Reading the interface between an antibody and a MYB transcription factor

The target is a MYB transcription factor from the malvid group of plants, possibly just one domain of it. The site spans helices and loops, with a mix of charged, polar and hydrophobic side chains.

Target sequence: MGAPKQKWTQEEESALKSGVIKHGPGKWRTILKDPEFSGVLYLRSNVDLKDKWRNMSVMANGWGSREKSRKCGCDLWTPSFF

The binder is an antibody Fv with a heavy chain (HC) and a light chain (LC), each numbered sequentially.

Starting design: VH: QVQLQESGPGLVAPSQSLSITCTVSGFSFTKYVDNWVRQPPGKGLEWLGMIAYNGITYYNSALKSRLSISKDNSKSQVFLKMNSLHTDDTARYYCARFIAWSEQYWGQGTTLTVSS VL: DIVLTQSPASLSASVGETVTITCRASGNLDEGLAWYQQKQGKSPQLLVYYEDELADGVPSRFSGSGSGTQYSLKINSLQPDDFGSYYCQHFYSSPWTFGGGTKLEIK

Predicted structure:
Amino acid sequence: MGAPKQKWTQEEESALKSGVIKHGPGKWRTILKDPEFSGVLYLRSNVDLKDKWRNMSVMANGWGSREKSRKCGCDLWTPSFF
Amino acid sequence: QVQLQESGPGLVAPSQSLSITCTVSGFSFTKYVDNWVRQPPGKGLEWLGMIAYNGITYYNSALKSRLSISKDNSKSQVFLKMNSLHTDDTARYYCARFIAWSEQYWGQGTTLTVSS
Amino acid sequence: DIVLTQSPASLSASVGETVTITCRASGNLDEGLAWYQQKQGKSPQLLVYYEDELADGVPSRFSGSGSGTQYSLKINSLQPDDFGSYYCQHFYSSPWTFGGGTKLEIK
């Protein structure tokens, strides 16, 4: 992990959530290639998306999500606000 | 078809200011980042700065005191301004619109010569 | 700022040879690196992004590799159309600096 980057905006967080809904968690390069999201996420790497998704899942739930892995079959938590 | 066209003064005296316009046509996306890159004759590429669709700017650290990037969305134009020109600023200046790192559109560039 | 050091600065090779160009970063890039080809008098053309992904239309004889601070561009079976200059660029953090370039000349 590189040095801390610029703080995430609400627009960036929304783009990440929508990208995960469309492509699935773990498809970070696919999300970054998609013109629907890439212009918003222009400062972010695939590692940034992965780390942010993990942090959003932990913060939003505190206790875990009931929908973990249901939509994508991956290891990441699905935040309850999804 | 997306096209970017740079236009500028061509020849400028030292200590004067540069203004280059990038005009974008055939583009339908609303989220993107516009870059300015220059290349002195026979030398490598130098990133100058960028402006995102939402107006946020970033600059080359060594040049930032002399640079200003702005845009006019109503005219589909992006502007590069540089003050206090030196002969070392002689270069071809490019604009490039990135929708993603995988999808980039570059202009042909415009030459600036700084000469007394 | 992250500094990219390309090597070699220039290279001569024959058609059919395999060449490798390197880009070393002063800090970890997390694979946030692209490679460009530039023919004389032309705009840069994207070859590789995210360290190893080929841009559309780029022949499979081009390949990128690397991680952390060390990255390479490899050209197999060098063709006459491959001569020109090659640049790496990172997008790990602003500023999005370029490497110094490598000029590839065909013997």

All structures and outcomes here are computed, and none has been tested by experiment. Each mutant is made from, and compared with, the best design so far, called the reference.

Does changing HC tyrosine 53 to aspartate leave binding unchanged? No, predicted binding goes down. In CDR-H2, the tyrosine hydrogen-bonds to target Glu11 and rests against target Gly39 and Val40. The mutant cannot be placed reliably, but aspartate would probably give up the ring's packing and bring a negative charge near Glu11.

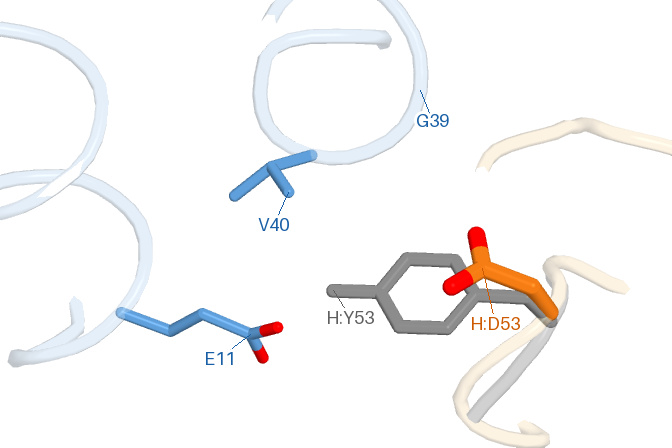
HC tyrosine 53 to aspartate, overlaid on the reference pose near target Glu11, Gly39 and Val40, with the old side chain gray, the new one orange and target residues blue. Throughout, dashed lines are the polar contacts of just the one model drawn; the text counts only contacts that most of the models share.

How does changing HC tyrosine 58 to alanine affect binding? It erodes predicted binding. This CDR-H2 tyrosine hydrogen-bonds to target Gln6 and lies against target Tyr42 and Leu43. The mutant's pose is uncertain, though a methyl group is presumably too short to cover that hydrophobic pair.

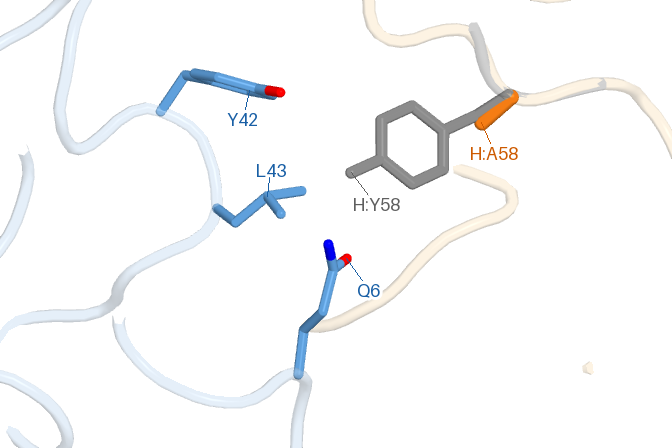
HC tyrosine 58 to alanine, overlaid on the reference pose near target Gln6, Tyr42 and Leu43.

With LC glutamate 53 changed to leucine, is binding tightened or loosened? Loosened, going by the prediction. The glutamate, in CDR-L2, forms salt bridges with target Arg29 and Lys33. No dependable pose emerges for the mutant, and the likely cost is that leucine offers these positive residues no opposite charge.

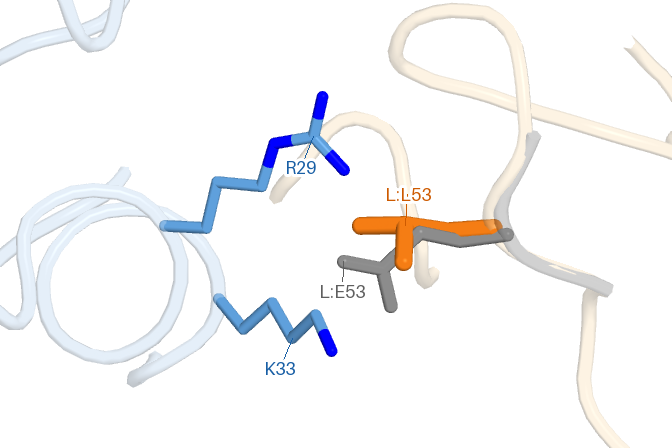
LC glutamate 53 to leucine, overlaid on the reference pose near target Arg29 and Lys33.

Is the binder improved by changing LC tyrosine 49 to glutamine? It appears so, with a large predicted gain. The framework tyrosine sits against target Lys33, which glutamine only grazes. Elsewhere, HC Tyr53 reaches target Tyr42, HC Trp101 hydrogen-bonds to that residue's backbone, and HC Ala100 meets target Ser38, while some other contacts drop away, including the salt bridge from LC Glu51 to target Arg29. Glutamine's own contact does not explain the gain, so removing the ring may let the interface settle differently. This mutant becomes the reference.

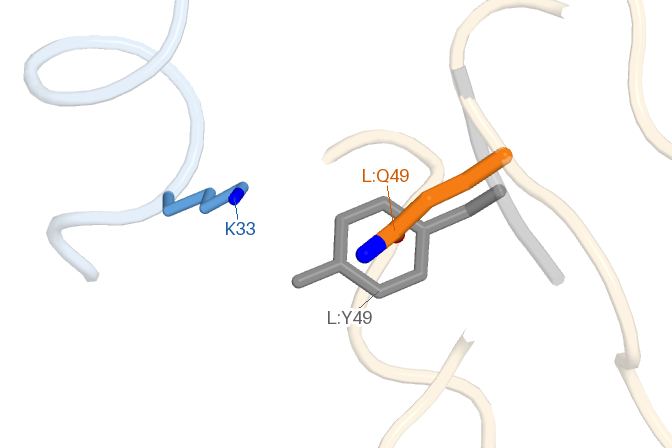
LC tyrosine 49 to glutamine, beside target Lys33.

Does changing HC tyrosine 53 to arginine leave binding unchanged? No, predicted binding falls sharply. The tyrosine now touches target Val40 and Tyr42 while hydrogen-bonding to target Glu11. Arginine could in principle pair with Glu11, yet the mutant finds no trustworthy pose. Since both charges fare worse here, the position probably favors a neutral ring with a polar tip.

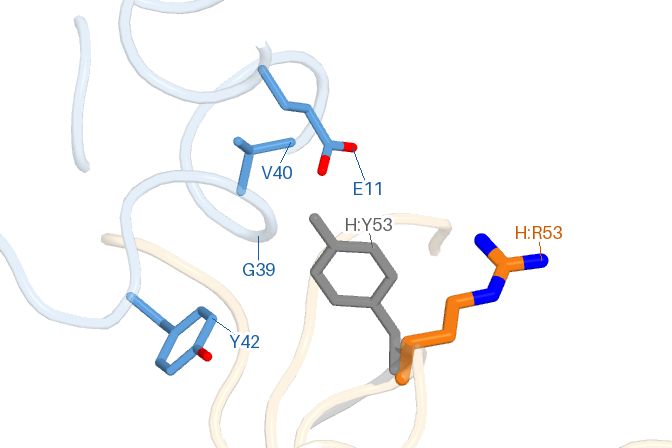
HC tyrosine 53 to arginine, overlaid on the reference pose near target Glu11, Val40 and Tyr42.

What does changing LC serine 94 to proline do to binding? It boosts predicted binding. The serine, in CDR-L3, has no consistent contact with the target, whereas proline nestles against target Leu43. Its nonpolar ring suits a leucine neighbor and may also stiffen the loop. Pro94 is carried forward in the new reference.

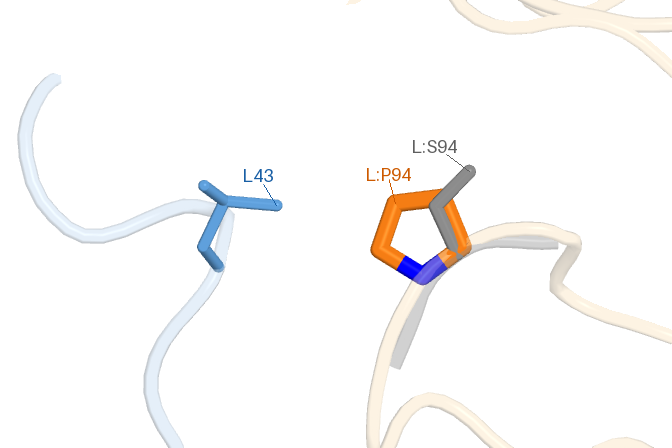
LC serine 94 to proline, beside target Leu43.

Does changing LC tryptophan 96 to leucine tighten or loosen binding? The model has it loosening. In the current reference, this CDR-L3 tryptophan is in contact with target Tyr42. Leucine loses that contact, and a new one between HC Tyr53 and target Gly39 does not compensate. Hydrophobicity alone seems insufficient without the reach of the large ring.

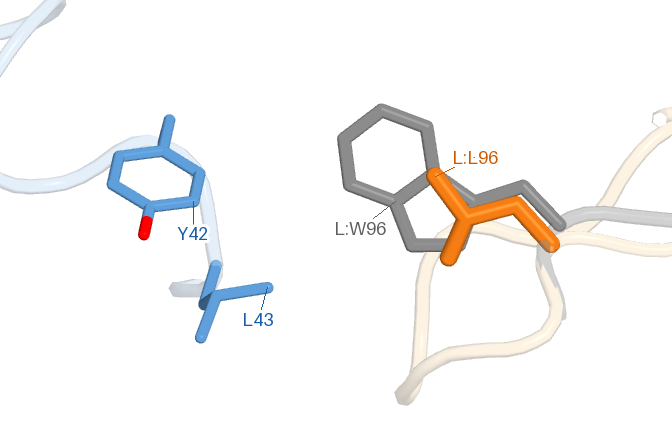
LC tryptophan 96 to leucine, near target Tyr42 and Leu43.

Is the binder improved by changing HC lysine 31 to tyrosine? It appears not, as predicted binding worsens greatly. The lysine, in CDR-H1, forms a salt bridge with target Glu11 and runs alongside target Gly39 and Val40. Tyrosine cannot supply that charge, a plausible cause, although the mutant's pose is too uncertain to confirm it.

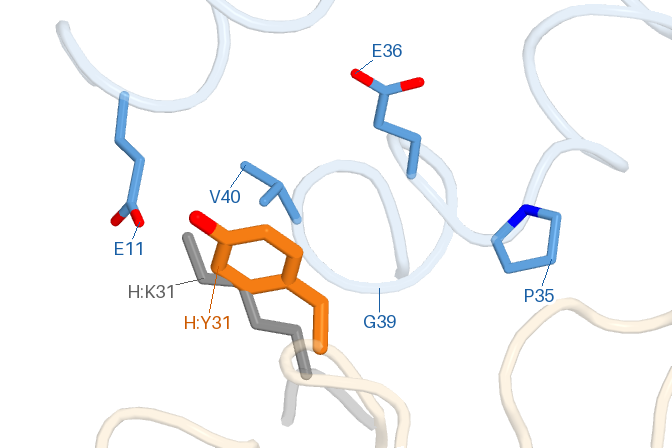
HC lysine 31 to tyrosine, overlaid on the reference pose near target Glu11, Gly39 and Val40.

Does changing HC lysine 31 to tryptophan leave binding unchanged? No, predicted binding drops steeply, again without a reliable pose. Like tyrosine, tryptophan replaces a flexible, charged chain with a bulky neutral ring. The two results suggest that extra surface cannot replace the pairing with target Glu11, or that rings fit poorly here.

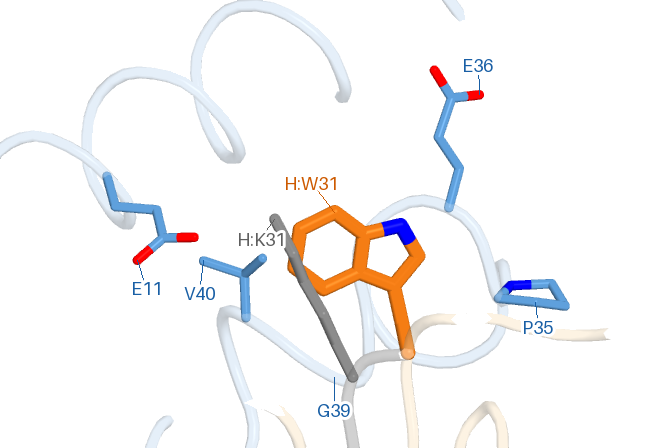
HC lysine 31 to tryptophan, overlaid on the reference pose near target Glu11, Gly39 and Val40.

How does binding respond to changing LC tyrosine 92 to arginine? Predicted binding strengthens. The CDR-L3 tyrosine leans on target Lys5, while arginine forms a salt bridge with target Asp48. LC Asp30 also gains a hydrogen bond to target Ser45, and LC Tyr50 meets target Lys33. These gains seem to outweigh having arginine's positive charge close to Lys5. The mutant takes over as the reference.

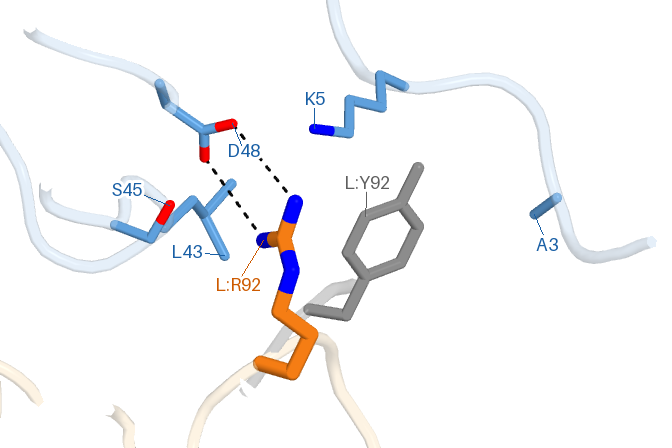
LC tyrosine 92 to arginine, near target Lys5, Ser45 and Asp48.

With HC phenylalanine 29 changed to histidine and HC tyrosine 58 to threonine, is binding tightened or loosened? Loosened, according to the model. In CDR-H1, histidine keeps phenylalanine's contact with target Pro35. Threonine loses tyrosine's hold on target Tyr42 and Leu43, including a hydrogen bond that now goes to Tyr42, and HC Trp101 lets go of target Tyr42 and Arg44. The loss at 58 echoes the alanine result, but the two mutations cannot be judged separately.

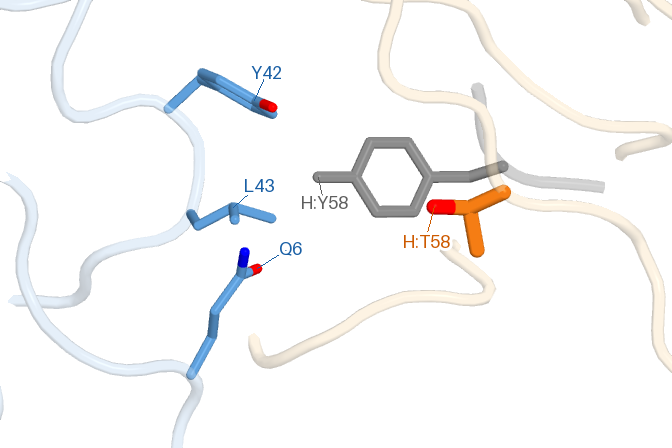
HC tyrosine 58 to threonine, near target Gln6, Tyr42 and Leu43.

Is the binder improved by changing LC arginine 92 to leucine? It appears not, since predicted binding weakens. Leucine settles against target Leu43, Arg44 and Ser45, but the salt bridge to target Asp48 is gone, and HC Tyr58 loses target Tyr42 and Leu43. The new packing seems a poor trade, even with the like charge near target Lys5 removed.

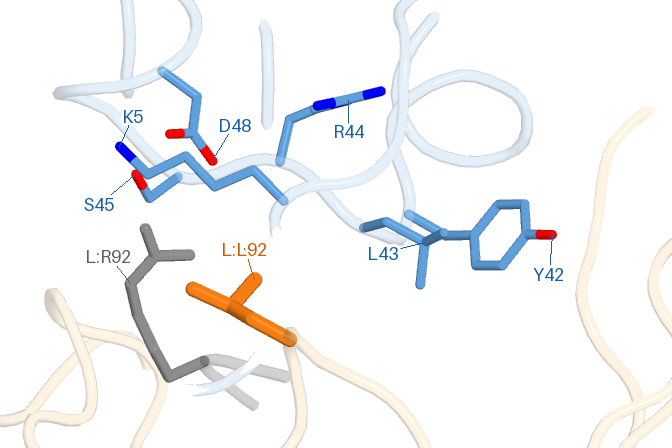
LC arginine 92 to leucine, near target Leu43, Arg44, Ser45 and Asp48.

Does changing HC tyrosine 58 to methionine leave binding unchanged? No, computed binding goes down. Methionine still reaches target Leu43 but neither touches nor hydrogen-bonds to target Tyr42. HC Trp101 also loses target Tyr42 and Arg44, and new hydrogen bonds elsewhere do not make up the difference. Together with alanine and threonine, this suggests that the position needs tyrosine's ring, its hydroxyl or both.

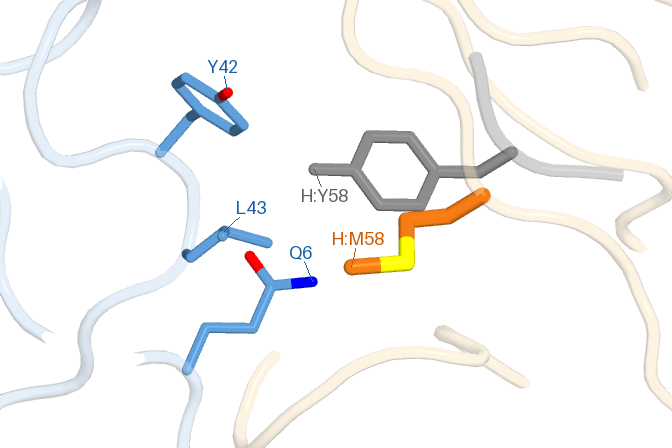
HC tyrosine 58 to methionine, near target Gln6, Tyr42 and Leu43.

What effect does changing LC tyrosine 50 to aspartate have on binding? It erodes predicted binding severely. This CDR-L2 tyrosine lies across target Arg29, Leu32 and Lys33, with hydrogen bonds involving backbone atoms to Arg29 and Leu32. Aspartate merely brushes Arg29, and HC Tyr58 loses target Tyr42. An acid looks attractive beside basic residues, but this position seems to need a broad ring, perhaps because neighboring LC acids already pair with Arg29.

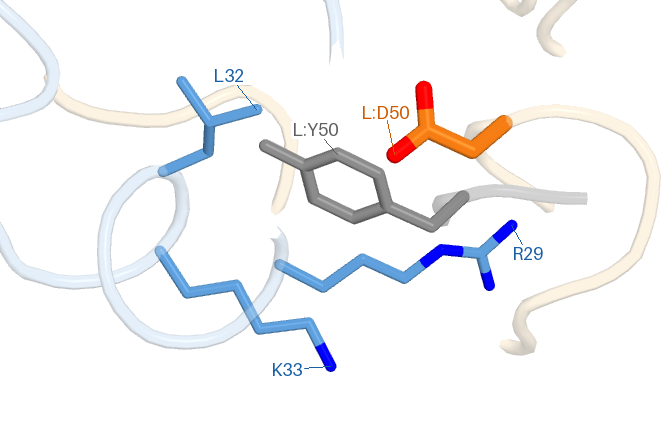
LC tyrosine 50 to aspartate, near target Arg29, Leu32 and Lys33.

With LC aspartate 30 and LC arginine 92 both changed to histidine, is binding tightened or loosened? Loosened, by the look of the prediction. His30, in CDR-L1, keeps the contact with target Val47 but loses the hydrogen bond to target Ser45. His92 has a backbone hydrogen bond to target Lys5 and no salt bridge to target Asp48. Easing the like-charge encounters at both positions apparently does not repay these losses, though neither mutation is isolated.

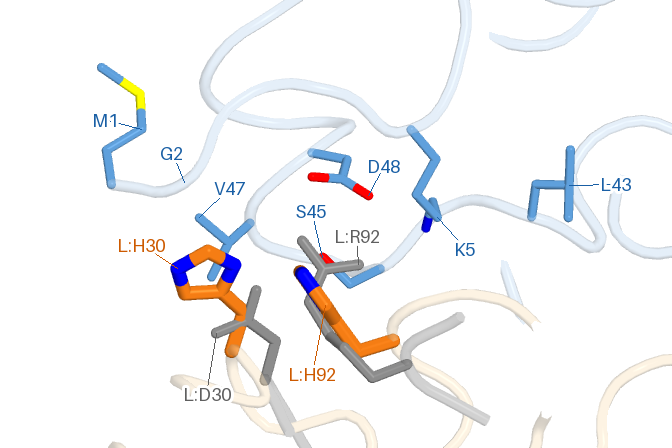
LC aspartate 30 to histidine and LC arginine 92 to histidine, near target Lys5, Ser45, Val47 and Asp48.

Is the binder improved by changing HC alanine 100 to isoleucine and HC glutamine 104 to methionine? It appears so, as predicted binding rises. Both lie in CDR-H3. Alanine touches target Ser38, whereas isoleucine hydrogen-bonds to it through the backbone and extends to target Tyr42. HC Trp101 shifts from target Tyr42, Arg44 and Ser45 to Leu32 and Lys33, and HC Ser102 meets target Pro35. Position 104 has no lasting target contact before or after, so isoleucine's added packing is the more visible explanation, but the credit cannot be divided. Both mutations enter the reference.

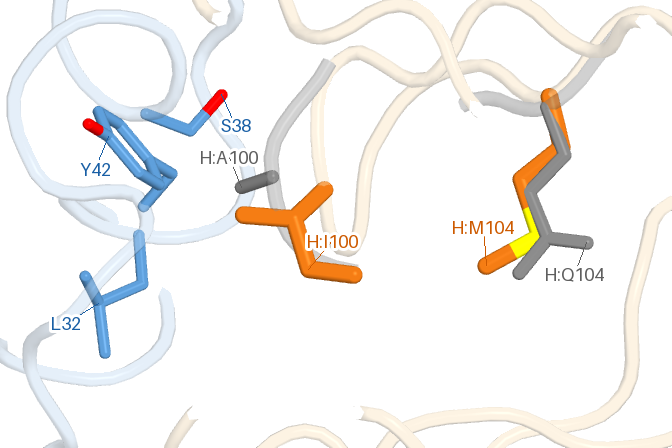
HC alanine 100 to isoleucine and HC glutamine 104 to methionine, shown with target Leu32, Ser38 and Tyr42.

Does changing HC tryptophan 101 to methionine leave binding unchanged? No, binding is predicted to go down. The CDR-H3 tryptophan covers target Leu32 and Lys33, while methionine holds on to neither. HC Ile100 also loses its hydrogen bond to target Ser38, and HC Ser102 leaves target Pro35, so the large ring may help position the whole loop.

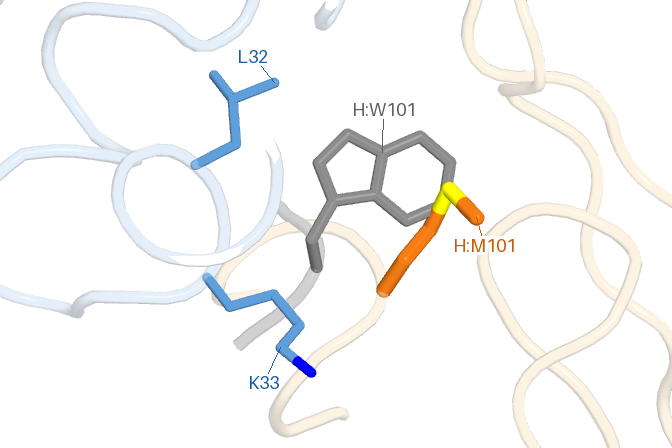
HC tryptophan 101 to methionine, near target Leu32 and Lys33.

The best design overall carries LC Gln49, Arg92 and Pro94 with HC Ile100 and Met104. It is predicted to bind far better than the starting design, and its interface is modelled with confidence.

Final design: VH: QVQLQESGPGLVAPSQSLSITCTVSGFSFTKYVDNWVRQPPGKGLEWLGMIAYNGITYYNSALKSRLSISKDNSKSQVFLKMNSLHTDDTARYYCARFIIWSEMYWGQGTTLTVSS VL: DIVLTQSPASLSASVGETVTITCRASGNLDEGLAWYQQKQGKSPQLLVQYEDELADGVPSRFSGSGSGTQYSLKINSLQPDDFGSYYCQHFRSPPWTFGGGTKLEIK

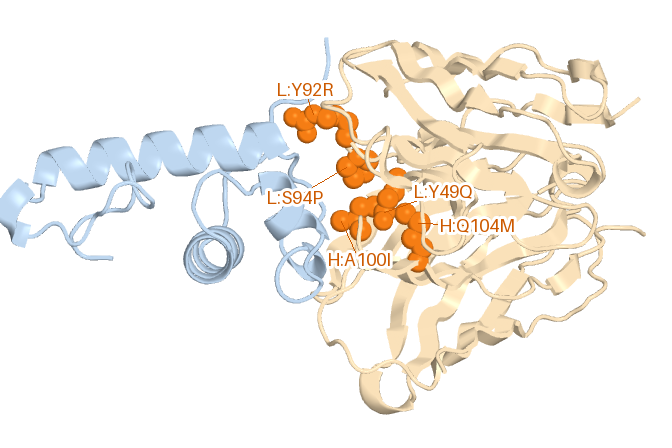
The final complex, with the target pale blue, the binder pale orange and side chains that differ from the start as orange spheres.

The predictions favor a binder that surrounds target Tyr42 and Leu43 with rings and nonpolar side chains: tyrosines at HC 53 and 58, tryptophan at LC 96, proline at LC 94 and, tested only alongside Met104, isoleucine at HC 100. HC Val33, Met50 and Ala52 also line Tyr42 but are not varied here. Around target Leu32, they favor large aromatics at LC 50 and HC 101.

They also favor opposite charges at particular places: HC Lys31 for target Glu11, LC Arg92 for target Asp48, and LC Glu53 for target Arg29 and Lys33, with LC Glu31, Glu51 and Asp52 also pairing with Arg29. The changes to avoid are trading those salt bridges for neutral side chains, shrinking the aromatics listed above, and putting a charge at HC 53 or an acid at LC 50. Not every ring is worth keeping, however: at LC 49, beside target Lys33, the predictions strongly prefer glutamine to tyrosine.